Biochemist: The target is a Nudix hydrolase domain-containing protein from a Planctomycetota bacterium, and the chain here may be one domain of it. Nudix hydrolases typically cleave nucleoside diphosphates linked to another group. The binder is a nanobody of 125 residues, numbered sequentially along the chain rather than by an antibody scheme.

Target sequence: MNAYKDPAGFGELGLRHEVNVFVFRVADDGIEYLLLQPNPQHDGVWRPVVHPVHLNEDLDHAALRGVREETGISRPFDLIRAEAAPLQEVGDLQLVGWPFAFQVRNPQCAIQDDGQFADIVWQRFDDALQIVTNELHRQNLLQLHLKLVA

Starting nanobody: DVQLVESGGGLVQPGGSLRLSCAASGRTFSDRIMGWFRQAPGKEREFVVAINRFGNTDDAVSLEGRFTISRDNAKNTVYLQINSLRPEDTAVYYCASRKNIVPGLIIKEEEVDYWGQGTLVTVSS

Backbone model:
């Protein structure tokens, strides 16, 4: 059971939880990560799958829901959770990004995004780390990559 | 204080079938890659098959699909169904548990955190 718990009862008022899901595939030359660029009317910044965790929602469920909603992929080959990210202040709130690695079953799978994204790319770690600019996402990518190649 | 306990080994005829069980605990089973290895007399221990919590499996290609793994998450138990048994399948079979933090289901021996004691399968010649 990976359900989010609110240890002090502050989750709704001052602490937000999200999943940061790095969808990946294993190719002959290594691991590639799926990166998503939202349409410019949002923010246009490259990112992994990012979705809020609902109150009392299982973290694994939130990760799978987020991937399904942003890519159309419902069933992973595997879902690997890493350590929780440090808290990040965002305005007057604190944000936790729970890192997940989502392995696709078919490296050639089609991404069905229903028009949400201006662009979608698969990138090796070094290139992925260069284009992802949000510090929380970068920290989570690094820690997940190190676990996946260990 | 955490254990994997295999059972179901024994003497079987060639062409027969056998089902092994591995009783695990929450710490050795939940959100882990579960698998089976075997060690024939005079041989190194070799990977047989593994399964993740989503039920996806992978096996050693040389075994030609004769070995089927399954898991019962409610009972923290892993099973190995061995079909069309051959004399070369004679071995001690070990249950293994690995963390789910490395991609892939082909388990390397050095990745295994928890081993069972093994159960002997003998296929008469």
């Amino acid at each position: 059971m990976n359900a989010y718990k609110d240890p002090a009862g502050f989750g709704e008022l001052g602490l937000r939880h999200e999943v940061n899901v790095f969808v990946f595939r294993v190719a002959d030359d290594g691991i590639e990560y799926l990166l998503l660029q939202p349409n410019p009317q949002h923010d246009g910044v490259w990112r992994p799958v990012v979705h809020p965790v609902h109150l009392n929602e299982d973290l694994d469920h939130a990760a799978l829901r987020g991937v399904r909603e942003e890519t159309g992929i419902s069933r992973p080959f595997d879902l690997i959770r890493a350590e929780a990210a440090p808290l990040q202040e965002v305005g007057d709130l604190q944000l936790v990004g729970w890192p997940f690695a989502f392995q696709v079953r078919n490296p050639q799978c089609a991404i069905q995004d229903d028009g949400q994204f201006a662009d979608i790319v698969w990138q090796r770690f070094d290139d992925a780390l260069q284009i992802v600019t949000n510090e929380l996402h970068r920290q989570n990518l690094l820690q997940l990559h190190l676990k996946l190649v260990a | 204080d955490v254990q994997l306990v295999e059972s179901g080994g024994g003497l079987v005829q060639p062409g027969g079938s056998l089902r092994l069980s591995c009783a695990a605990s929450g710490r050795t089973f939940s959100d882990r890659i579960m698998g089976w290895f075997r060690q024939a007399p005079g041989k190194e221990r070799e990977f047989v098959v593994a399964i993740n919590r989503f039920g996806n499996t992978d096996d050693a290609v040389s075994l030609e699909g004769r070995f089927t793994i399954s898991r019962d998450n409610a009972k923290n138990t892993v099973y190995l169904q061995i079909n069309s048994l051959r004399p070369e399948d004679t071995a001690v079979y070990y249950c293994a548990s690995r963390k789910n933090i490395v991609p892939g289901l082909i388990i390397k021996e050095e990745e295994v955190d928890y081993w069972g004691q093994g159960t002997l399968v003998t296929v008469s010649s």

Where does the nanobody sit?

Structural biologist: On a strand running F77, D78, L79, I80, R81, with F24, V26, I31 and Q103 on other strands. Helix residues D60, L64, K147 and L148 flank it, as do loop residues R75, P76, A82, E83 and R105. So the site mixes greasy patches with charges of both signs.

In the starting model, the binder's CDR2 does much of the polar work. N52 hydrogen-bonds to the backbone of target F77, R53 forms a salt bridge with target D60, and N56 bonds to the backbone of P76 and F77 and to R105. F54 lies against P76, D78 and L79. From CDR3, N100 bonds to D78, P103 rests on F24 and L148, and L105 covers F77.

Structures and binding effects alike are computed here, not measured.

Biochemist: Trial 1 pairs two swaps, R53H and L105G. R53 holds that salt bridge with target D60 and also bonds to the backbone of L79, while L105 covers F77. Rank the pair against the template, our running best: which is predicted to bind more strongly?

Structural biologist: The template is, by a plain margin, so it stays. The model finds no reliable placement for either new residue. Histidine is a weaker positive charge than arginine and glycine has no side chain to cover F77, so both swaps probably cost something, but the pair can't be split.

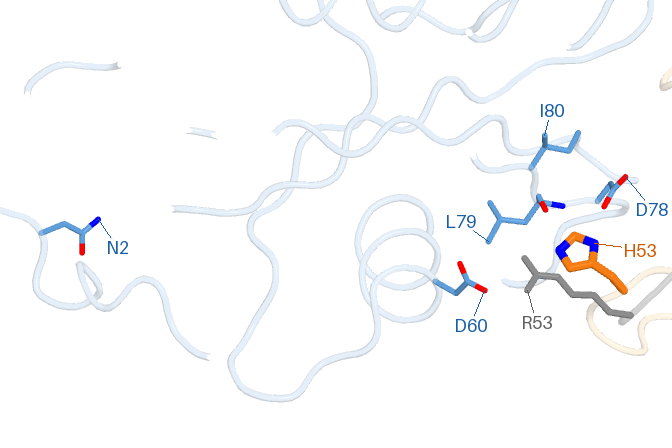
Close-up of R53H, with the old side chain gray, the new one orange and target residues N2, D60, D78, L79 and I80 blue. Throughout, dashed lines are the polar contacts of just the one model drawn; only those that persist from model to model count as bonds in the text.

Biochemist: Trial 2 is N52K, also in CDR2. N52 bonds to the backbone of target F77 and lies against D78. If we introduced a lysine, should we expect predicted binding to improve?

Structural biologist: No, expect a decline, a plain one in the predictions. The template is unchanged. Lysine's charge is opposite to that of D78, yet no trustworthy pose emerges. Its longer chain may simply not fit where the compact asparagine does.

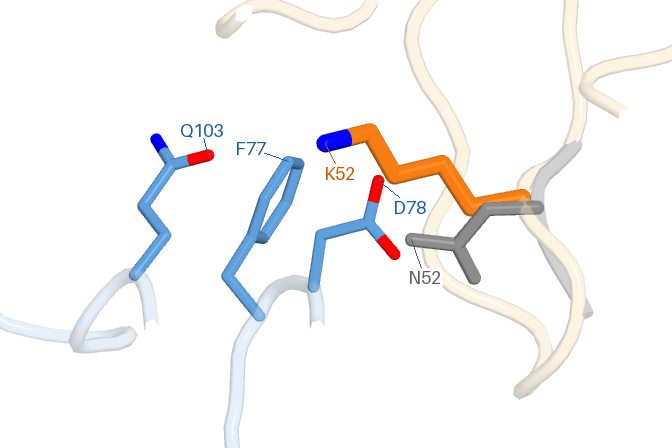
Close-up of N52K, with the variant laid onto the earlier design's pose and target residues F77, D78 and Q103 drawn.

Biochemist: Trial 3 moves to CDR3 with N100R and V102I together. N100 bonds to target D78, and V102 only grazes I80, K147, L148 and A150. Is predicted binding lower or higher afterwards?

Structural biologist: Lower, plainly, and the template holds. Neither new residue is placed with confidence. Arginine is much larger than asparagine and may crowd the spot despite the acidic D78, but isoleucine came with it, so the blame stays shared.

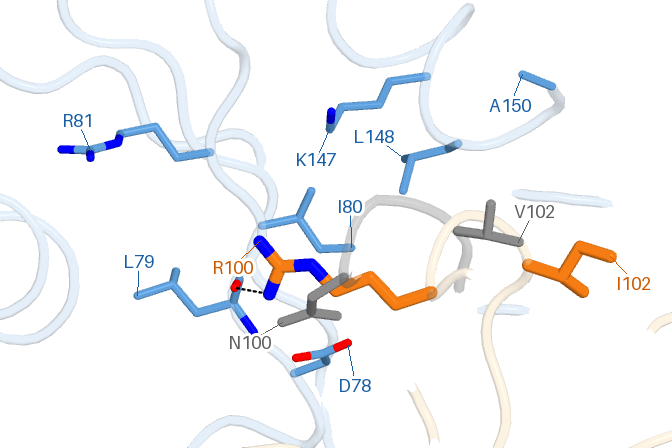
Close-up of N100R and V102I, with target residues D78, L79, I80, R81, K147, L148 and A150 drawn.

Biochemist: Trial 4 changes position 102 alone: V102Y. The valine has only those light contacts. Is the predicted effect on affinity positive, negative or null?

Structural biologist: Positive, and large. V102Y is carried forward as the new template. Oddly, Y102 itself only brushes target I80. Elsewhere, the binder's N52 now bonds to D78 instead of lying against it, R53 also rests on D60, and N100 loses its bond to D78. The binder's D31 now sits near target D58, acid beside acid. These contacts don't really account for so large a gain.

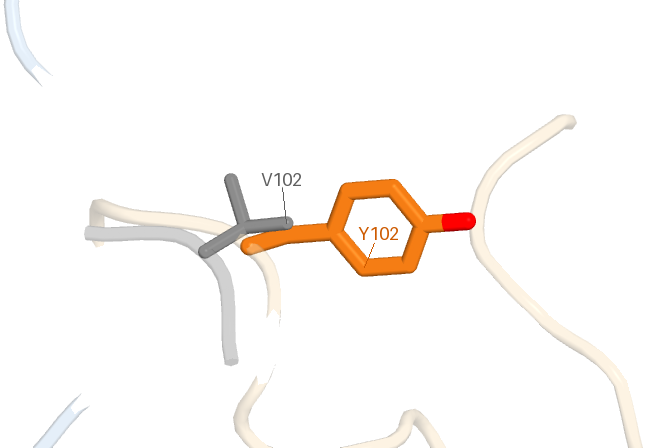
Close-up of V102Y, with the old binder laid onto the new pose; no target residue is close enough to be drawn.

Biochemist: Trial 5 is G104N, in the same loop. G104 makes only slight contact with target D78. What verdict do the predictions give it for binding the target?

Structural biologist: Unfavourable; predicted binding goes down a long way, and the template stays put. The asparagine has no dependable pose. Glycine is the smallest residue, so any side chain here adds bulk, and that is the likeliest objection.

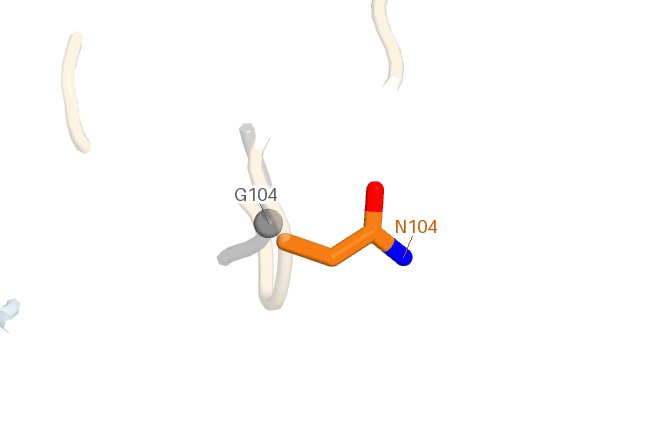
Close-up of G104N; no target residue is close enough to be drawn.

Biochemist: Trial 6 returns to CDR2 with R53Y and F54L. R53 packs against target D60 and forms a salt bridge with it. F54 covers P76, D78 and L79, and its backbone bonds to R75. Hypothetically, would the pair make predicted binding worse or better?

Structural biologist: Worse, by a large margin, so the template is kept. The model can't settle either residue. Tyrosine lacks the positive charge that pairs with D60, and leucine lacks phenylalanine's aromatic ring. Either loss could matter, and nothing here separates them.

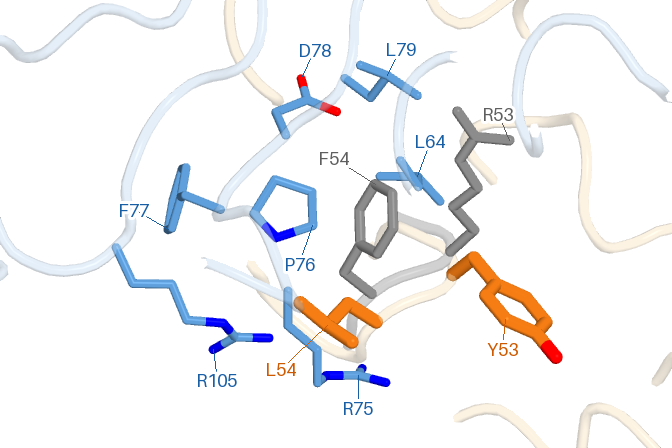
Close-up of F54L and R53Y, with the variant laid onto the earlier design's pose and target residues L64, R75, P76, F77, D78, L79 and R105 drawn.

Biochemist: Trial 7 is D31K, in CDR1. D31 is an acid sitting near two target acids, D58 and D60. Rank the swap against the template: which is predicted to bind more strongly?

Structural biologist: The template, plainly, and it remains the base. K31 does gain a salt bridge with target D58. But the binder's N52 loses its bond to D78, R53 no longer packs on D60, and N100 loses its bond to D60. The new charge pair probably doesn't repay those losses.

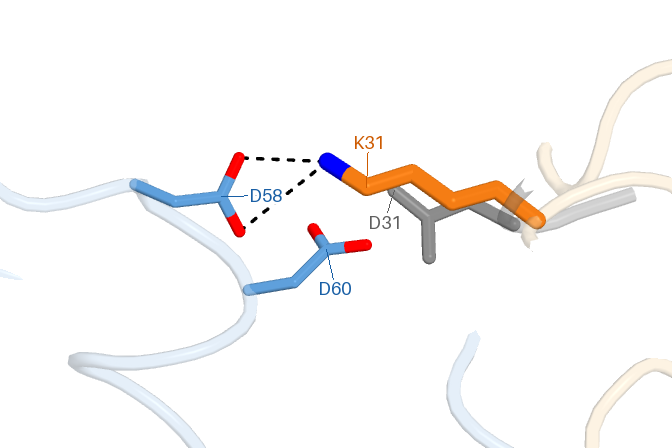
Close-up of D31K, with target residues D58 and D60 drawn.

Biochemist: Trial 8 combines N100R and P103L. In the template, N100 bonds to target D60 and shares a backbone-to-backbone bond with R81, while P103 rests on K147 and L148. If we introduced both, should we expect predicted binding to improve?

Structural biologist: No, expect a decline, and a large one. The template is untouched. Neither residue has a pose worth trusting. Arginine's size is again a plausible problem at position 100, but this pair alone can't tell us what leucine does at 103.

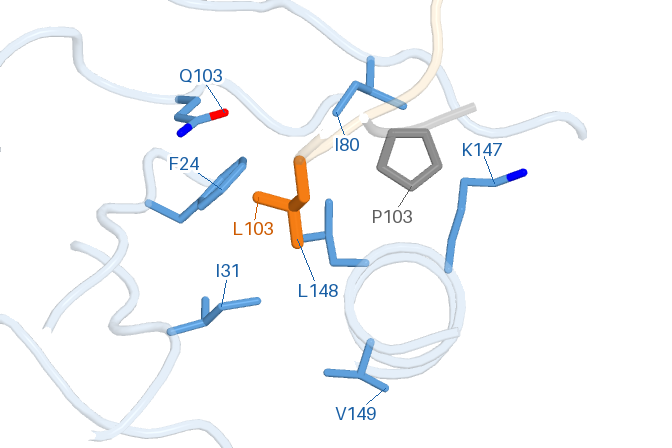
Close-up of P103L, with the variant laid onto the earlier design's pose and target residues F24, I31, I80, Q103, K147, L148 and V149 drawn.

Biochemist: Trial 9 puts in two arginines, D31R and P103R. D31 sits near target acids D58 and D60, and P103 lies against K147 and L148. Is predicted binding lower or higher?

Structural biologist: Lower, by a wide margin, and the template doesn't change. Both arginines lack a settled position in the model. R103 would bring a positive charge towards target K147, also positive, which may hurt. The two effects remain tangled.

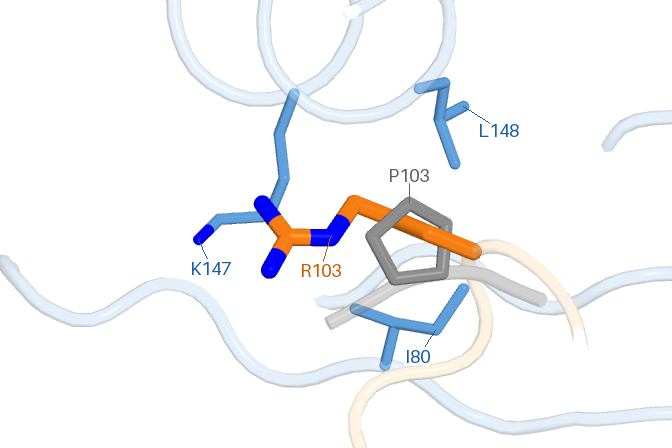
Close-up of P103R, with the variant laid onto the earlier design's pose and target residues I80, K147 and L148 drawn.

Biochemist: Trial 10 tests position 100 alone, with N100W. The asparagine still has its bond to target D60 and its backbone bond with R81. Is the predicted effect on affinity positive, negative or null?

Structural biologist: Negative, and strongly so; the template stands. The tryptophan can't be placed reliably. It is far bulkier and greasier than asparagine, a poor match for a spot where the small polar residue meets an acid.

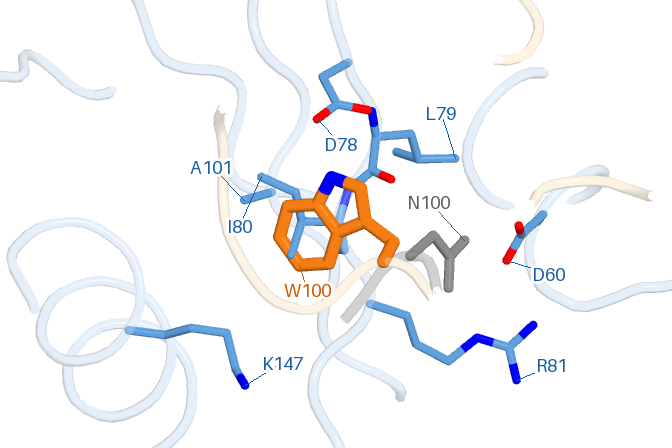
Close-up of N100W, with the variant laid onto the earlier design's pose and target residues D60, D78, L79, I80, R81, A101 and K147 drawn.

Biochemist: Trial 11 is I101M, one greasy residue for another. I101 packs against target E83, and its backbone bonds to K147. What verdict do the predictions give?

Structural biologist: Unfavourable; predicted binding goes down sharply, and the template is retained. Yet M101 keeps both contacts, and the only listed change is that the binder's D31 no longer sits close to target D58. The contacts don't explain the drop.

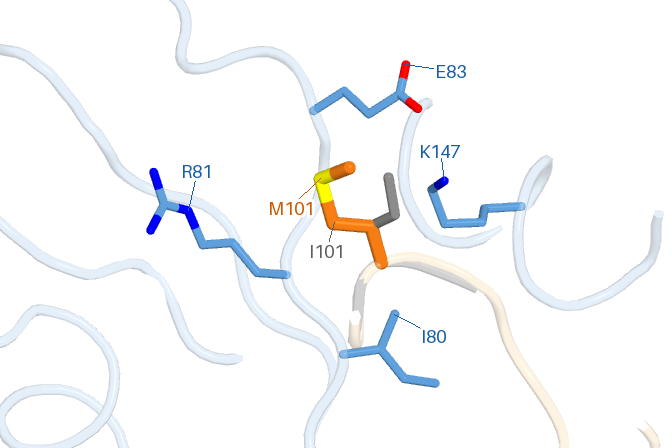
Close-up of I101M, with target residues I80, R81, E83 and K147 drawn.

Biochemist: Trial 12 takes D31R by itself. The aspartate is still near target acids D58 and D60. Hypothetically, would arginine make predicted binding better or worse?

Structural biologist: Worse, by a large margin, so we keep the template. On charge alone, arginine should suit two acids, but the model gives it no firm position. The contacts offer no clear reason. It does show that this swap alone is enough for a large predicted loss, leaving P103R's share in the earlier double arginine unknown.

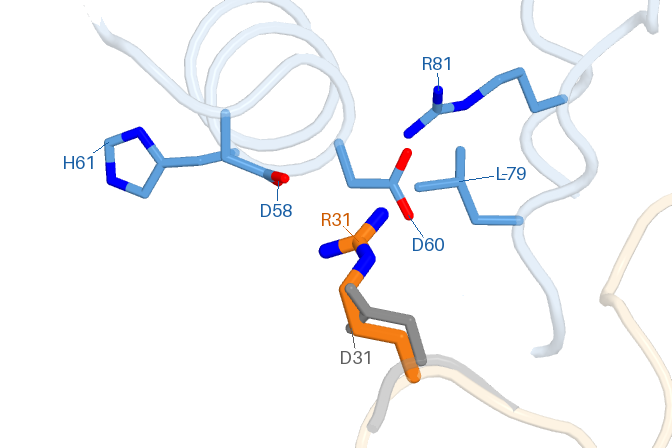
Close-up of D31R, with the variant laid onto the earlier design's pose and target residues D58, D60, H61, L79 and R81 drawn.

Biochemist: Trial 13 pairs D31G with R53Q. That removes the acid near target D58 and D60, and also the arginine that packs on D60 and forms a salt bridge with it. Rank the pair against the template: which is predicted to bind more strongly?

Structural biologist: The variant, by a plain margin, and both swaps are carried forward. G31 makes no lasting contact with the target, and Q53 only skims D60. Removing the acid may ease repulsion from D58 and D60, though the failure of lysine and arginine there says charge isn't everything. The gain belongs to the pair.

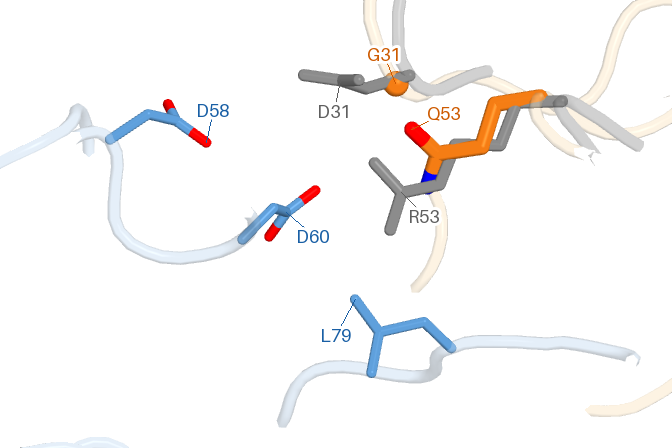
Close-up of R53Q and D31G, with target residues D58, D60 and L79 drawn.

Biochemist: Trial 14 is P103L, now alone. P103 rests on target K147 and L148. If we introduced leucine, should we expect predicted binding to improve?

Structural biologist: Yes, a plain improvement is expected, and P103L joins the template. L103 now packs against target F24, V26 and L148, a greasy side chain among greasy neighbours, which probably helps. The binder's N52 also packs on D78, and N100 bonds to D78 and the backbone of L79. The cost is the bond from I101's backbone to K147. Leucine's earlier setback came alongside N100R, in a slightly different template.

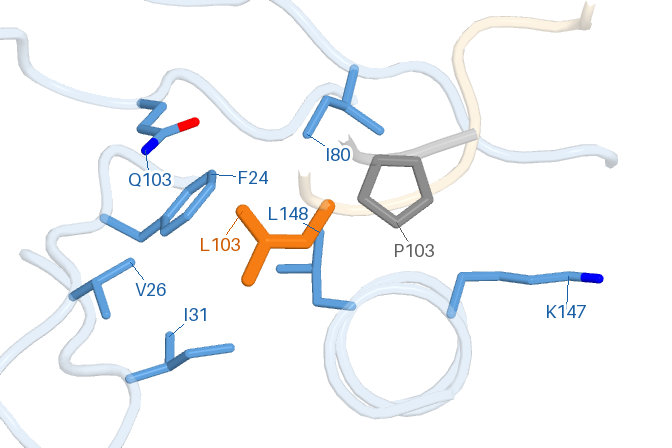
Close-up of P103L, with target residues F24, V26, I31, I80, Q103, K147 and L148 drawn.

Biochemist: Trial 15 swaps two neighbours, I101F and Y102L. I101 packs on target E83, and Y102 now lies against K147. Is predicted binding lower or higher?

Structural biologist: Lower, plainly, and the template is kept. F101 actually spreads over target R81, A82 and E83. L102, however, has only light contact with I80, K147 and A150. Losing the tyrosine's packing on K147 may be the cost, but the swaps came together.

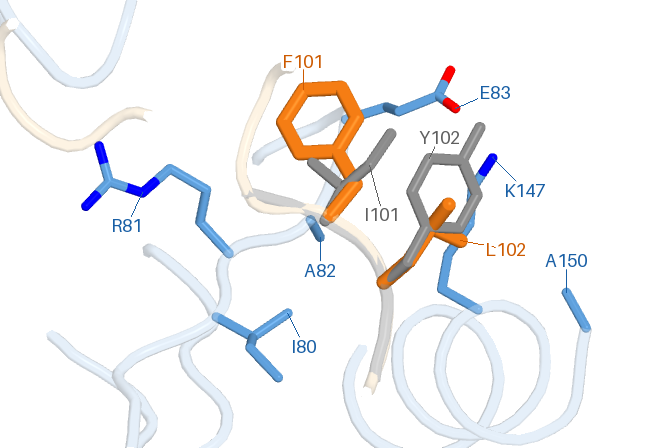
Close-up of I101F and Y102L, with target residues I80, R81, A82, E83, K147 and A150 drawn.

Biochemist: Trial 16 is L103G with L105F. L103 fills the greasy patch of target F24, V26 and L148, and L105 covers F77. Is the predicted effect on affinity positive, negative or null?

Structural biologist: Negative, and large, so the template stands. F105 still covers F77, but G103 merely grazes I80. Emptying the greasy patch is the likelier cause, though no trial isolates it.

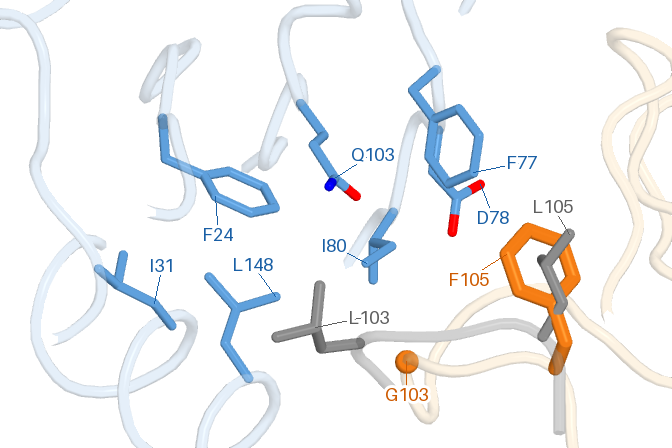
Close-up of L103G and L105F, with target residues F24, I31, F77, D78, I80, Q103 and L148 drawn.

Biochemist: That closes the trials. Which design is left standing?

Structural biologist: The one carrying D31G, R53Q, V102Y and P103L. It is predicted to bind far better than the starting nanobody, and the model places its interface with confidence.

Final nanobody: DVQLVESGGGLVQPGGSLRLSCAASGRTFSGRIMGWFRQAPGKEREFVVAINQFGNTDDAVSLEGRFTISRDNAKNTVYLQINSLRPEDTAVYYCASRKNIYLGLIIKEEEVDYWGQGTLVTVSS

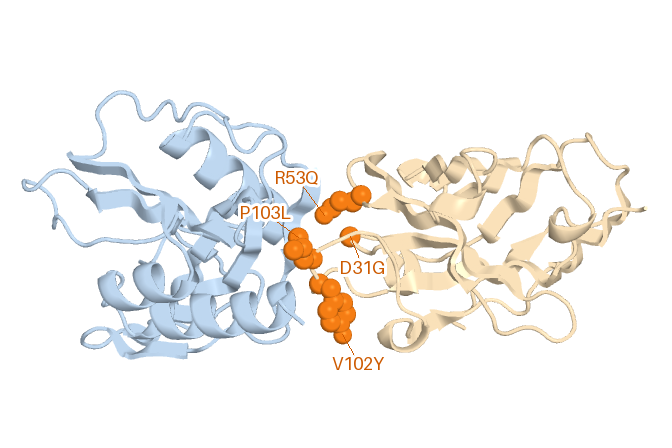
The whole final complex, with the target pale blue, the binder pale orange and the side chains that differ from the start shown as orange spheres.

Biochemist: So what does this target want from a binder?

Structural biologist: The predictions favor compact polar residues facing the F77–R81 strand. N52 bonds to D78 and the backbone of F77, and lysine there is disfavoured. N56 also bonds to the backbone of F77, though no trial changes it. N100 bonds to D78 and the backbone of L79; tryptophan alone is predicted to be costly, and arginine appears only in losing pairs.

For the greasy patch of F24, V26 and L148, they favor leucine at 103. Position 102 favors tyrosine over valine, and it ends up against K147. Keep L105 over F77 and F54 over P76, D78 and L79, although their replacements were tried only in pairs. Keep I101 too, since even methionine is predicted to hurt, for reasons the contacts don't show.

Biochemist: And what should a designer avoid?

Structural biologist: A side chain at 104, where asparagine is predicted to do badly in glycine's place, and lysine or arginine at 31, however inviting D58 and D60 look. Arginine at 53 seems dispensable, at least when glutamine replaces it alongside D31G. The broader lesson is that opposite charges alone don't guarantee a predicted gain: the new residue must also fit without disturbing its neighbours' contacts.